# Fitting a helical minibinder to ribosomal protein bS16

A surface that mixes hydrophobic side chains with arginines and lysines sets a binder two tasks: covering the nonpolar patches, and leaving the neighboring charges with either water or a suitable partner. The site considered here, on the bacterial small ribosomal subunit protein bS16, is such a surface.

Target sequence: MAVKIRLARVGRRKAPYYRIVVADSRRARDGRFIEILGRYQPLQEEDNQLSVCEERALRWLGEGAIPSDTVRSIFRKLGIMRKFHEQRQSKKTAVTSPLAAVDGQGGA

Starting minibinder, 82 residues: SEEAAEAFRRALRRRLRGRRRELEELIDMAKEDGDTEPMRHLIRLIRSLVLGYLEEEGAPEEDFEEAEEVFDELMERLDAGQ

Predicted starting complex, target first:
Amino acid sequence: MAVKIRLARVGRRKAPYYRIVVADSRRARDGRFIEILGRYQPLQEEDNQLSVCEERALRWLGEGAIPSDTVRSIFRKLGIMRKFHEQRQSKKTAVTSPLAAVDGQGGA
Amino acid sequence: SEEAAEAFRRALRRRLRGRRRELEELIDMAKEDGDTEPMRHLIRLIRSLVLGYLEEEGAPEEDFEEAEEVFDELMERLDAGQ
Repeated sequence: MAVKIRLARVGRRKAPYYRIVVADSRRARDGRFIEILGRYQPLQEEDNQLSVCEERALRWLGEGAIPSDTVRSIFRKLGIMRKFHEQRQSKKTAVTSPLAAVDGQGGA
Repeated sequence: SEEAAEAFRRALRRRLRGRRRELEELIDMAKEDGDTEPMRHLIRLIRSLVLGYLEEEGAPEEDFEEAEEVFDELMERLDAGQ
């Protein structure tokens, strides 16, 4: 798997912040990314600091994109990791309902 | 099961090391740019998220101590001016 979800620094302008981006780890490490999923703006007011497009994040996770460990912590807090695991379980149980799958343990 | 719980905690420790490495890279970049305040907030955020998760999972105190040591060292790296 070569697609990752990671933090990227934005320049030192008036309100420096971080973006949560999807990037191809086999290509340019600087500047080039596939998509922006959200941002963390630590100098904004508390309830405006962190935003992530949940729908797009879940889509990329479902396609096998690997979040960095820092991004994983963020996604877990926002409930995105939980929803991703539930969606994988739902697909498995839809085929064999009585045989609950235990995959995804330890994924946080 | 106890095997599954042990595997889960090993995964948590592995992820803590990955977070440490990732944050160290971001710290070094912030210091090079001369603007470390946003990075300080990011370290605090990730620390809060990791400790909160450990609490939710009922992790033993040694896991908390390990995590706190990592984040203390990251903050020292950010503040290093020796």

All structures and binding effects here are predictions, not measurements, and may be mistaken.

The binder lays two helices across the target's strands (L7, R9, Y18, Y40) and a helical stretch of the target running from D69 to K77. Substitutions always refer to the binder. Each variant is built from and compared with the working design, the best one so far.

## The first helix and the adjoining loop

D33W is predicted to be severely damaging. In the starting design, binder D33 lies against target R9 and R12 and forms a salt bridge with R9. With tryptophan there, the binder cannot be placed reliably. A bulky, neutral ring is probably a poor replacement for a small carboxylate beside arginines.

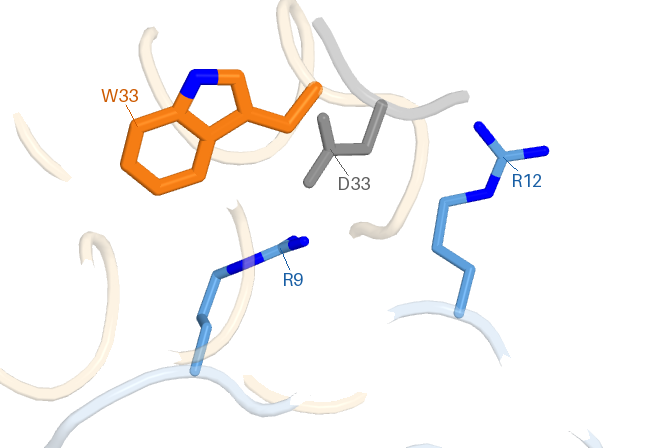
D33W is overlaid on the earlier pose, with the old side chain in gray, the new one in orange, and target R9 and R12 in blue. Only one of the repeated predictions is pictured each time, with dashes for its possible hydrogen bonds; a bond that most other predictions lack is treated as absent in the text.

R15N is predicted to be damaging. Binder R15 rests against target D69 and R72, despite sharing the charge of R72. The shorter asparagine hardly reaches either, and binder D33 also loses its packing against target R9. The lost contact seems to outweigh any relief from repulsion.

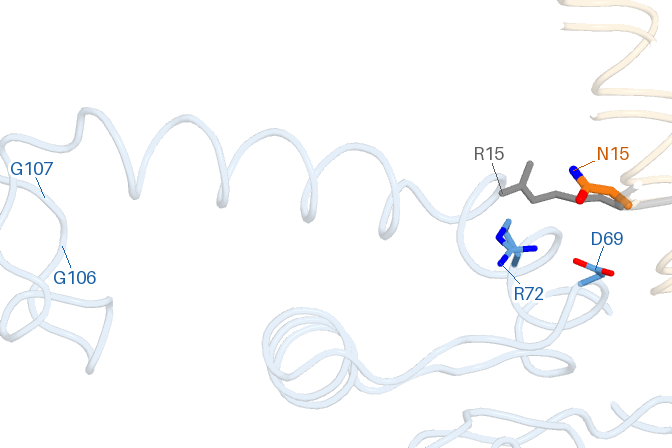
R15N is shown with target D69 and R72.

In the loop between the helices, D35N is predicted to be advantageous. The aspartate only grazes target P16, whereas asparagine settles against it, hydrogen bonds to the backbone of target R13, and bonds through its own backbone to target R9. An amide can donate hydrogen bonds where a carboxylate cannot, which may explain the gain. Elsewhere, binder R15 gains a salt bridge with target D69, and binder D33 loses packing against target R9. D35N joins the working design.

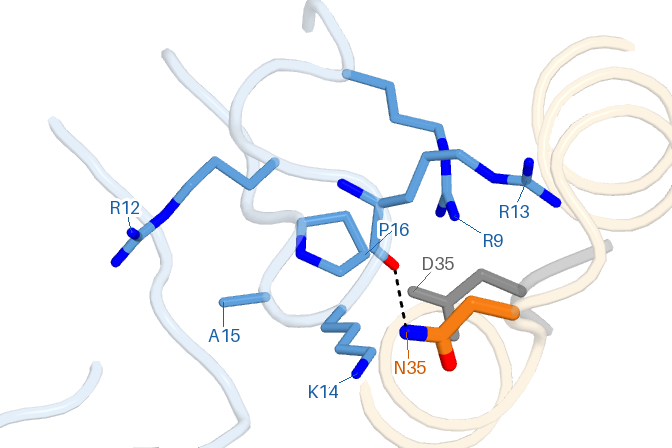
D35N appears beside target R9, R13 and P16.

On this new background, D33W is again expected to be highly damaging. The salt bridge to target R9 is removed and no dependable binding mode emerges, so the new loop contacts apparently cannot compensate.

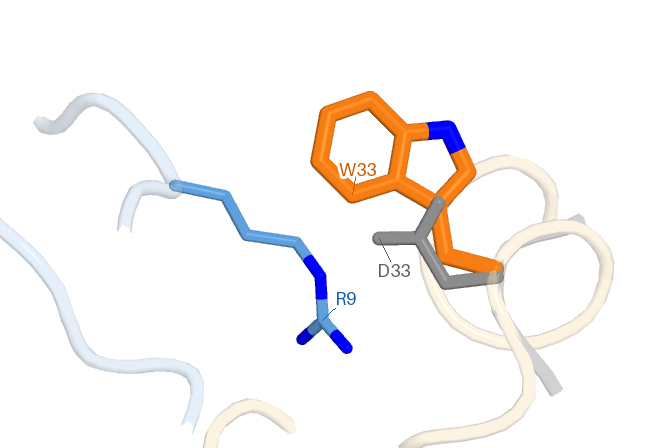
D33W is superimposed on the earlier pose next to target R9.

## Across the face of both helices

The variant A11K/A30K/D33Q/L45F is predicted to be severely damaging. Beforehand, binder A11 has no steady target contact, A30 skims target R9, D33 pairs with that arginine, and L45 leans on target Y40. The new complex is too uncertain to interpret. Adding lysines and removing an acid could disfavor a basic surface, but no single substitution can be blamed.

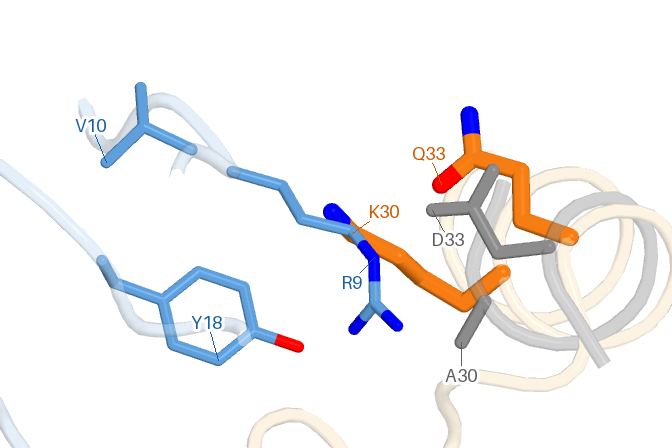
D33Q and A30K are laid onto the earlier pose with target R9, V10 and Y18.

For R15K/N35Y/H41V/L49E, the prediction is also strongly damaging. The variant alters the binder's salt-bridge partner for target D69, its hydrogen-bonding loop residue, and the histidine that meets target Y40 and P42. It also puts a charge where leucine covers target S73, I74 and K77. With no trustworthy arrangement of the complex, these effects cannot be separated.

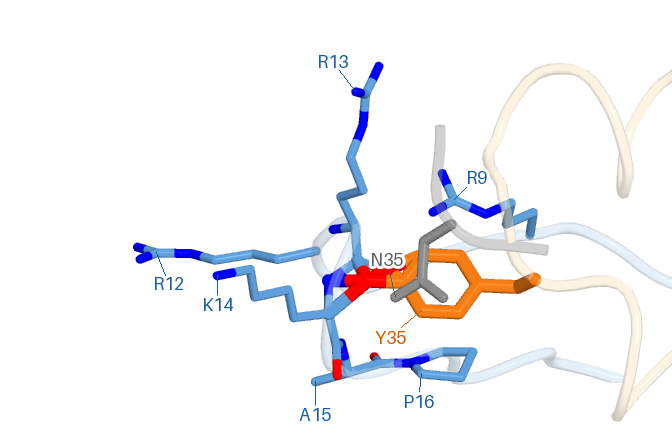
N35Y is shown with target R9 and the loop from R12 to P16.

L45V alone is predicted to be very damaging. Valine still touches target Y40, as leucine does, but the backbone hydrogen bond from binder H41 to that tyrosine disappears. Valine is shorter, branches at its beta carbon and is less suited to helices, so it may disturb how the second helix sits.

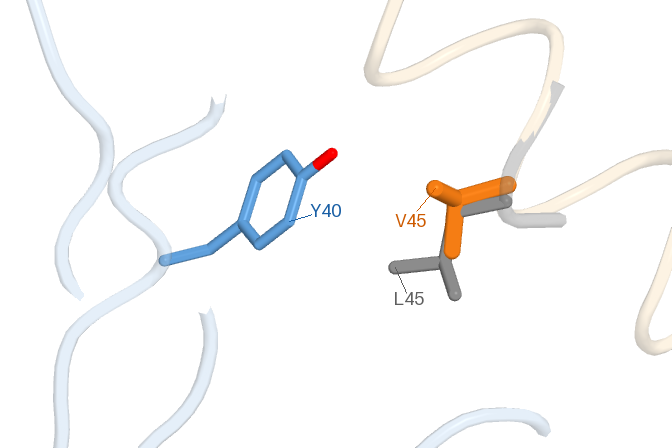
L45V is drawn beside target Y40.

## Around the target's helical stretch

R19I is predicted to be advantageous. Binder R19 contacts target D69 and T70 and hydrogen bonds to target S73 and the backbone of A108. Isoleucine keeps only the packing against D69, and binder E22 loses its bond to the backbone of target T70. The contacts do not explain the gain, though a compact nonpolar side chain may cost less to immobilize and desolvate. R19I is carried forward.

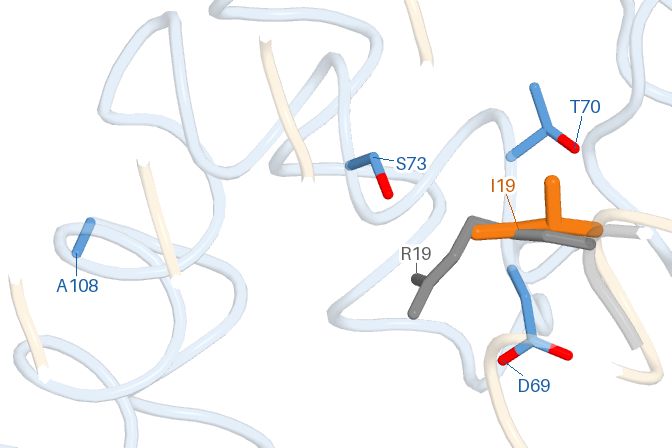
R19I appears with target D69, T70, S73 and A108.

One helical turn along, E22R is computed to be severely damaging. Binder E22 hydrogen bonds to target S68, T70 and the backbone of L7. Arginine replaces an acceptor with a larger donor of opposite charge, which probably cannot fit this network, and the binder's position becomes uncertain.

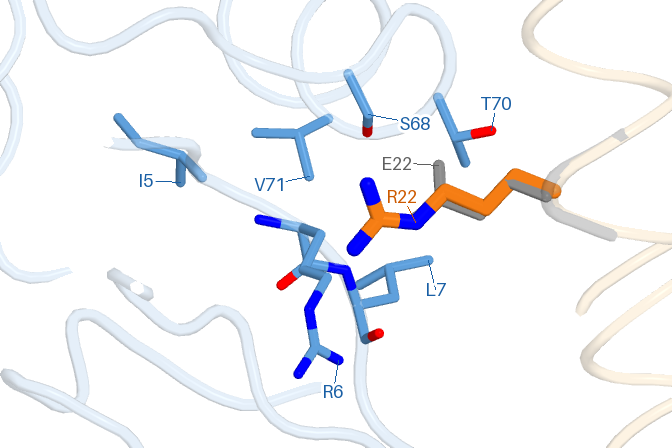
E22R is overlaid on the earlier pose near target L7, S68 and T70.

Together, R15E/A30F/L42Q/I46T are predicted to be highly damaging. In the working design, binder L42 covers target L7, Y18 and Y40, while binder I46 meets target T70 and I74. Making both polar plausibly undermines the hydrophobic center. However, the variant yields no reliable complex, and the other substitutions may contribute.

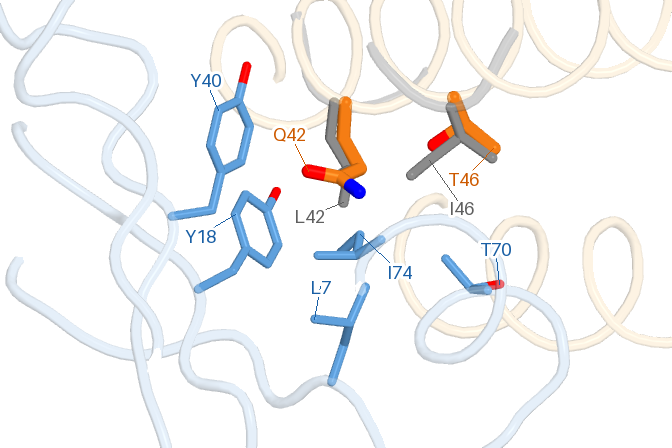
L42Q and I46T are placed on the earlier pose among target L7, Y18, Y40, T70 and I74.

By itself, R15E is predicted to be tolerated, with little net change. Arginine sits near the like charges of target R72 and R76. Glutamate keeps the contact with target D69, forms a salt bridge with R76 and hydrogen bonds to S73, while binder I19 gains contact with target T70. Compared with asparagine, this suggests that reach matters more here than the sign of the charge. The working design retains R15.

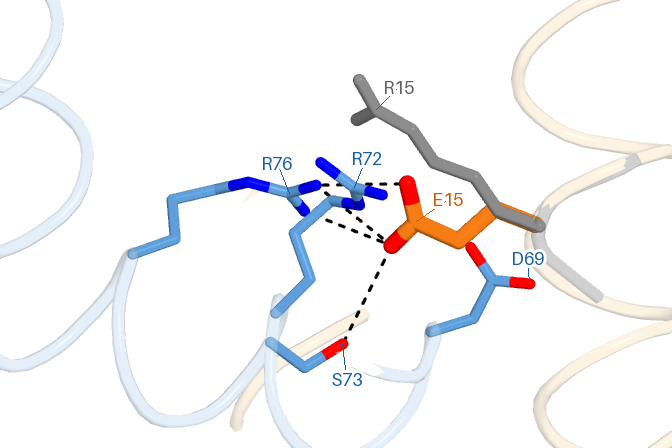
R15E is shown with target D69, R72, S73 and R76.

## The strand surface and the interface rim

L23V/D33N/P38E/M39E is expected to be severely damaging. Binder position 23 remains marginal to target T70, and E38 adds target P42 to the proline's contacts with P16 and L43. Binder E39 trades packing against target Y18 for a hydrogen bond and forms a salt bridge with target R9. Meanwhile, binder N33 lacks the aspartate's bridge to R9, binder M29 loses contact with it, and binder E22 shifts a hydrogen bond from the backbone of target L7 to that of T70. A new salt bridge evidently need not make up for disturbing an existing arrangement.

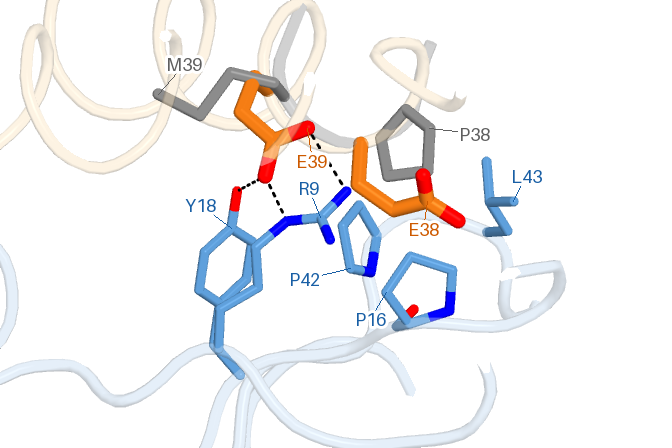
P38E and M39E are shown with target R9, P16, Y18, P42 and L43, with the old binder laid onto the new pose.

Y53W is predicted to be tolerated, leaving binding about the same. Either aromatic ring lies against target R76, and the larger one finds no new partner. Tyrosine stays.

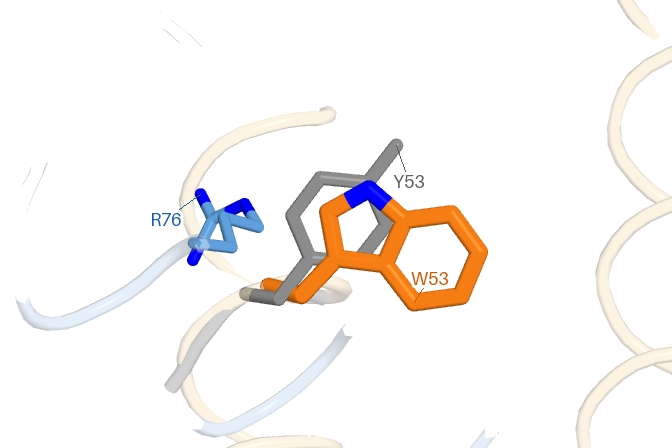
Y53W is drawn next to target R76.

With I19 now in place, D33W is once more predicted to be highly damaging. The aspartate bridges to target R9 and rests against target R13, while the tryptophan variant has no credible docked position. The repetition suggests a local requirement that persists across backgrounds.

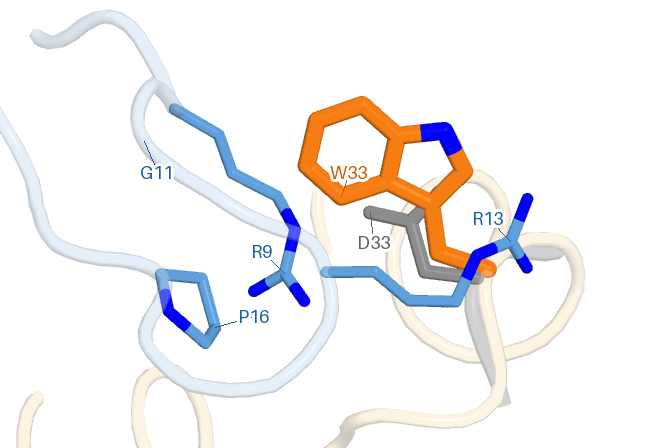
D33W is superimposed on the earlier pose with target R9, R13 and P16.

At the center, L42M is computed to be tolerated, with essentially no effect. Methionine covers the same target residues, L7, Y18 and Y40, and binder E22 gains contact with L7. Either nonpolar chain seems adequate, and leucine is kept.

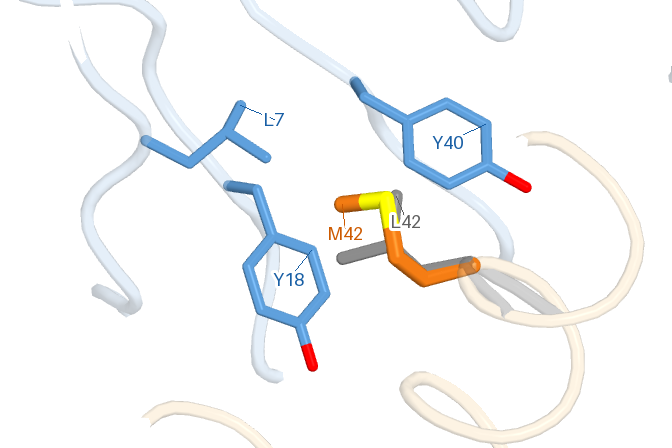
L42M appears among target L7, Y18 and Y40.

G18N is predicted to be tolerated but neutral. Glycine scarcely meets target D69, whereas asparagine lies against it and forms a hydrogen bond. That bond may merely replace one with water, and the substitution is not retained.

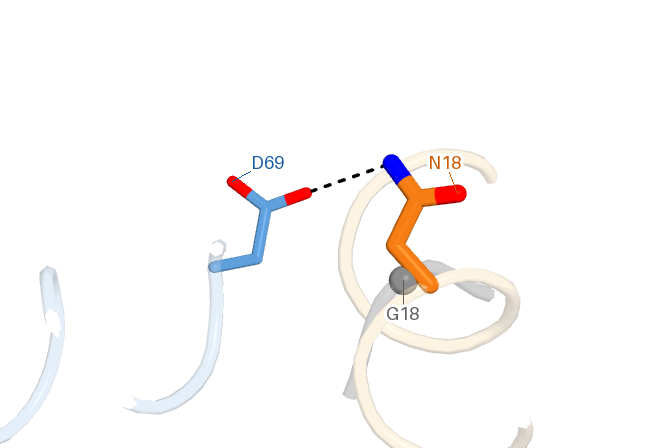
G18N is shown beside target D69.

## Aromatic contacts and the edge at target R76

The combination R15E/L26F/M39A/L45F is predicted to be advantageous. Binder E15 replaces like-charge proximity with a salt bridge to target R76. Binder F26 keeps the leucine's contacts with target L7 and Y18 and adds R9, while binder F45 extends from target Y40 to I74. Binder I19 and E22 also gain contact with target T70.

There are losses too: binder A39 largely withdraws from target Y18, binder E22 gives up its bond to target L7, and binder N35 loses its bond to target R9 and its packing against P16. Broader aromatic coverage may outweigh these, but the credit belongs to the set, and all four substitutions enter the working design.

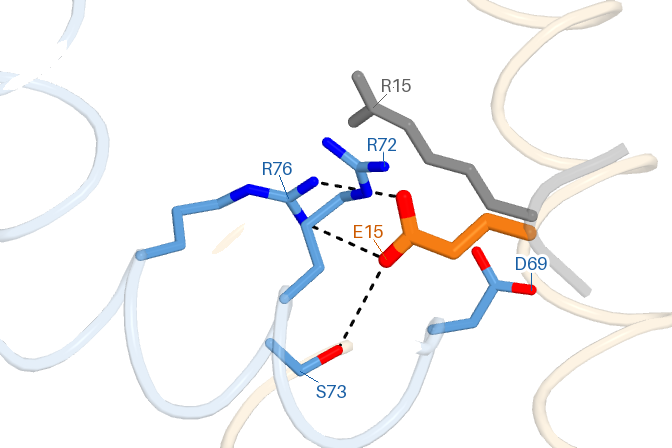
R15E is drawn with target D69, R72, S73 and R76.

E15M/M29F/F45I/Y53E is expected to be damaging. Binder M15 touches target D69 and L99 but cannot bridge to R76, binder F29 preserves contact with target R9, and binder I45 keeps target Y40 but loses I74. Binder P38 also loses target P42. Binder E53 forms salt bridges with target R72 and R76, and binder E56 and E57 pair with R76 as well. The added charge pairs may be too exposed to repay the lost packing, although no substitution is tested separately.

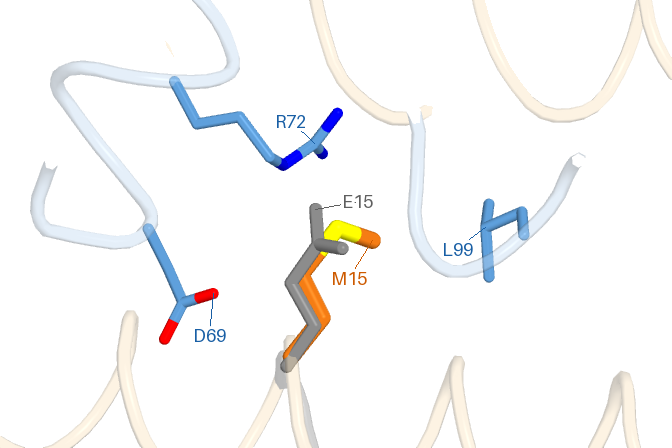
E15M is shown near target D69, R72 and L99, with the old binder laid onto the new pose.

Repeated on the current working design, Y53W is predicted to be tolerated, with no appreciable change. Tryptophan again simply takes over the tyrosine's contact with target R76, and it is not adopted.

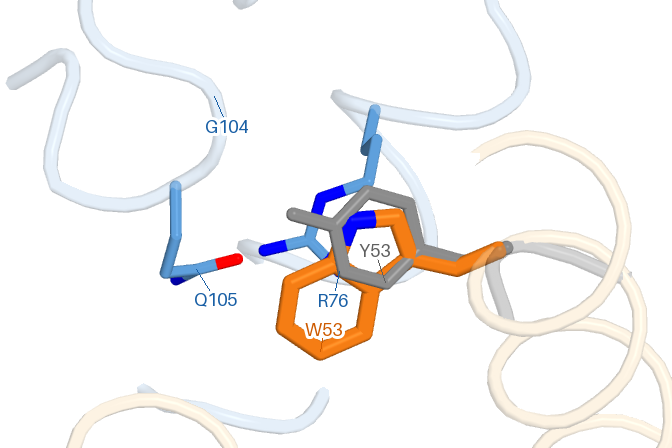
Y53W appears with target R76, G104 and Q105.

## The whole interface

The best design overall carries R15E/R19I/L26F/D35N/M39A/L45F and is predicted to bind far better than the start, in a confidently modelled complex.

Final sequence: SEEAAEAFRRALRRELRGIRRELEEFIDMAKEDGNTEPARHLIRFIRSLVLGYLEEEGAPEEDFEEAEEVFDELMERLDAGQ

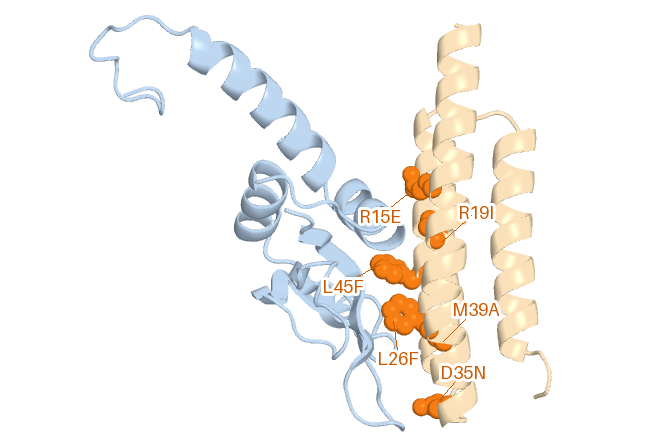
The final complex shows the target in pale blue and the binder in pale orange, with side chains that differ from the start as orange spheres.

The predictions favor a hydrophobic center, with binder F26, L42, F45, I46 and L49 spread over target L7, Y18, Y40 and I74. Methionine serves equally at 42, and the two phenylalanines are supported only as part of a combination. Nearby, binder position 19 does better with isoleucine than with arginine.

Around this center, they favor specific polar partners on the binder: glutamate at 22 for target S68 and T70, aspartate at 33 for target R9, and asparagine at 35 for the backbone of the target's loop. Binder position 15 accepts a long side chain of either charge, and position 53 takes tyrosine or tryptophan against target R76.

They argue against tryptophan at 33, arginine at 22, asparagine at 15 and valine at 45. Less directly, combined variants warn against polar residues at 42, 46 and 49. Extra hydrogen bonds or salt bridges at the rim do not reliably improve predicted binding, so the central packing and the established polar contacts should be preserved first.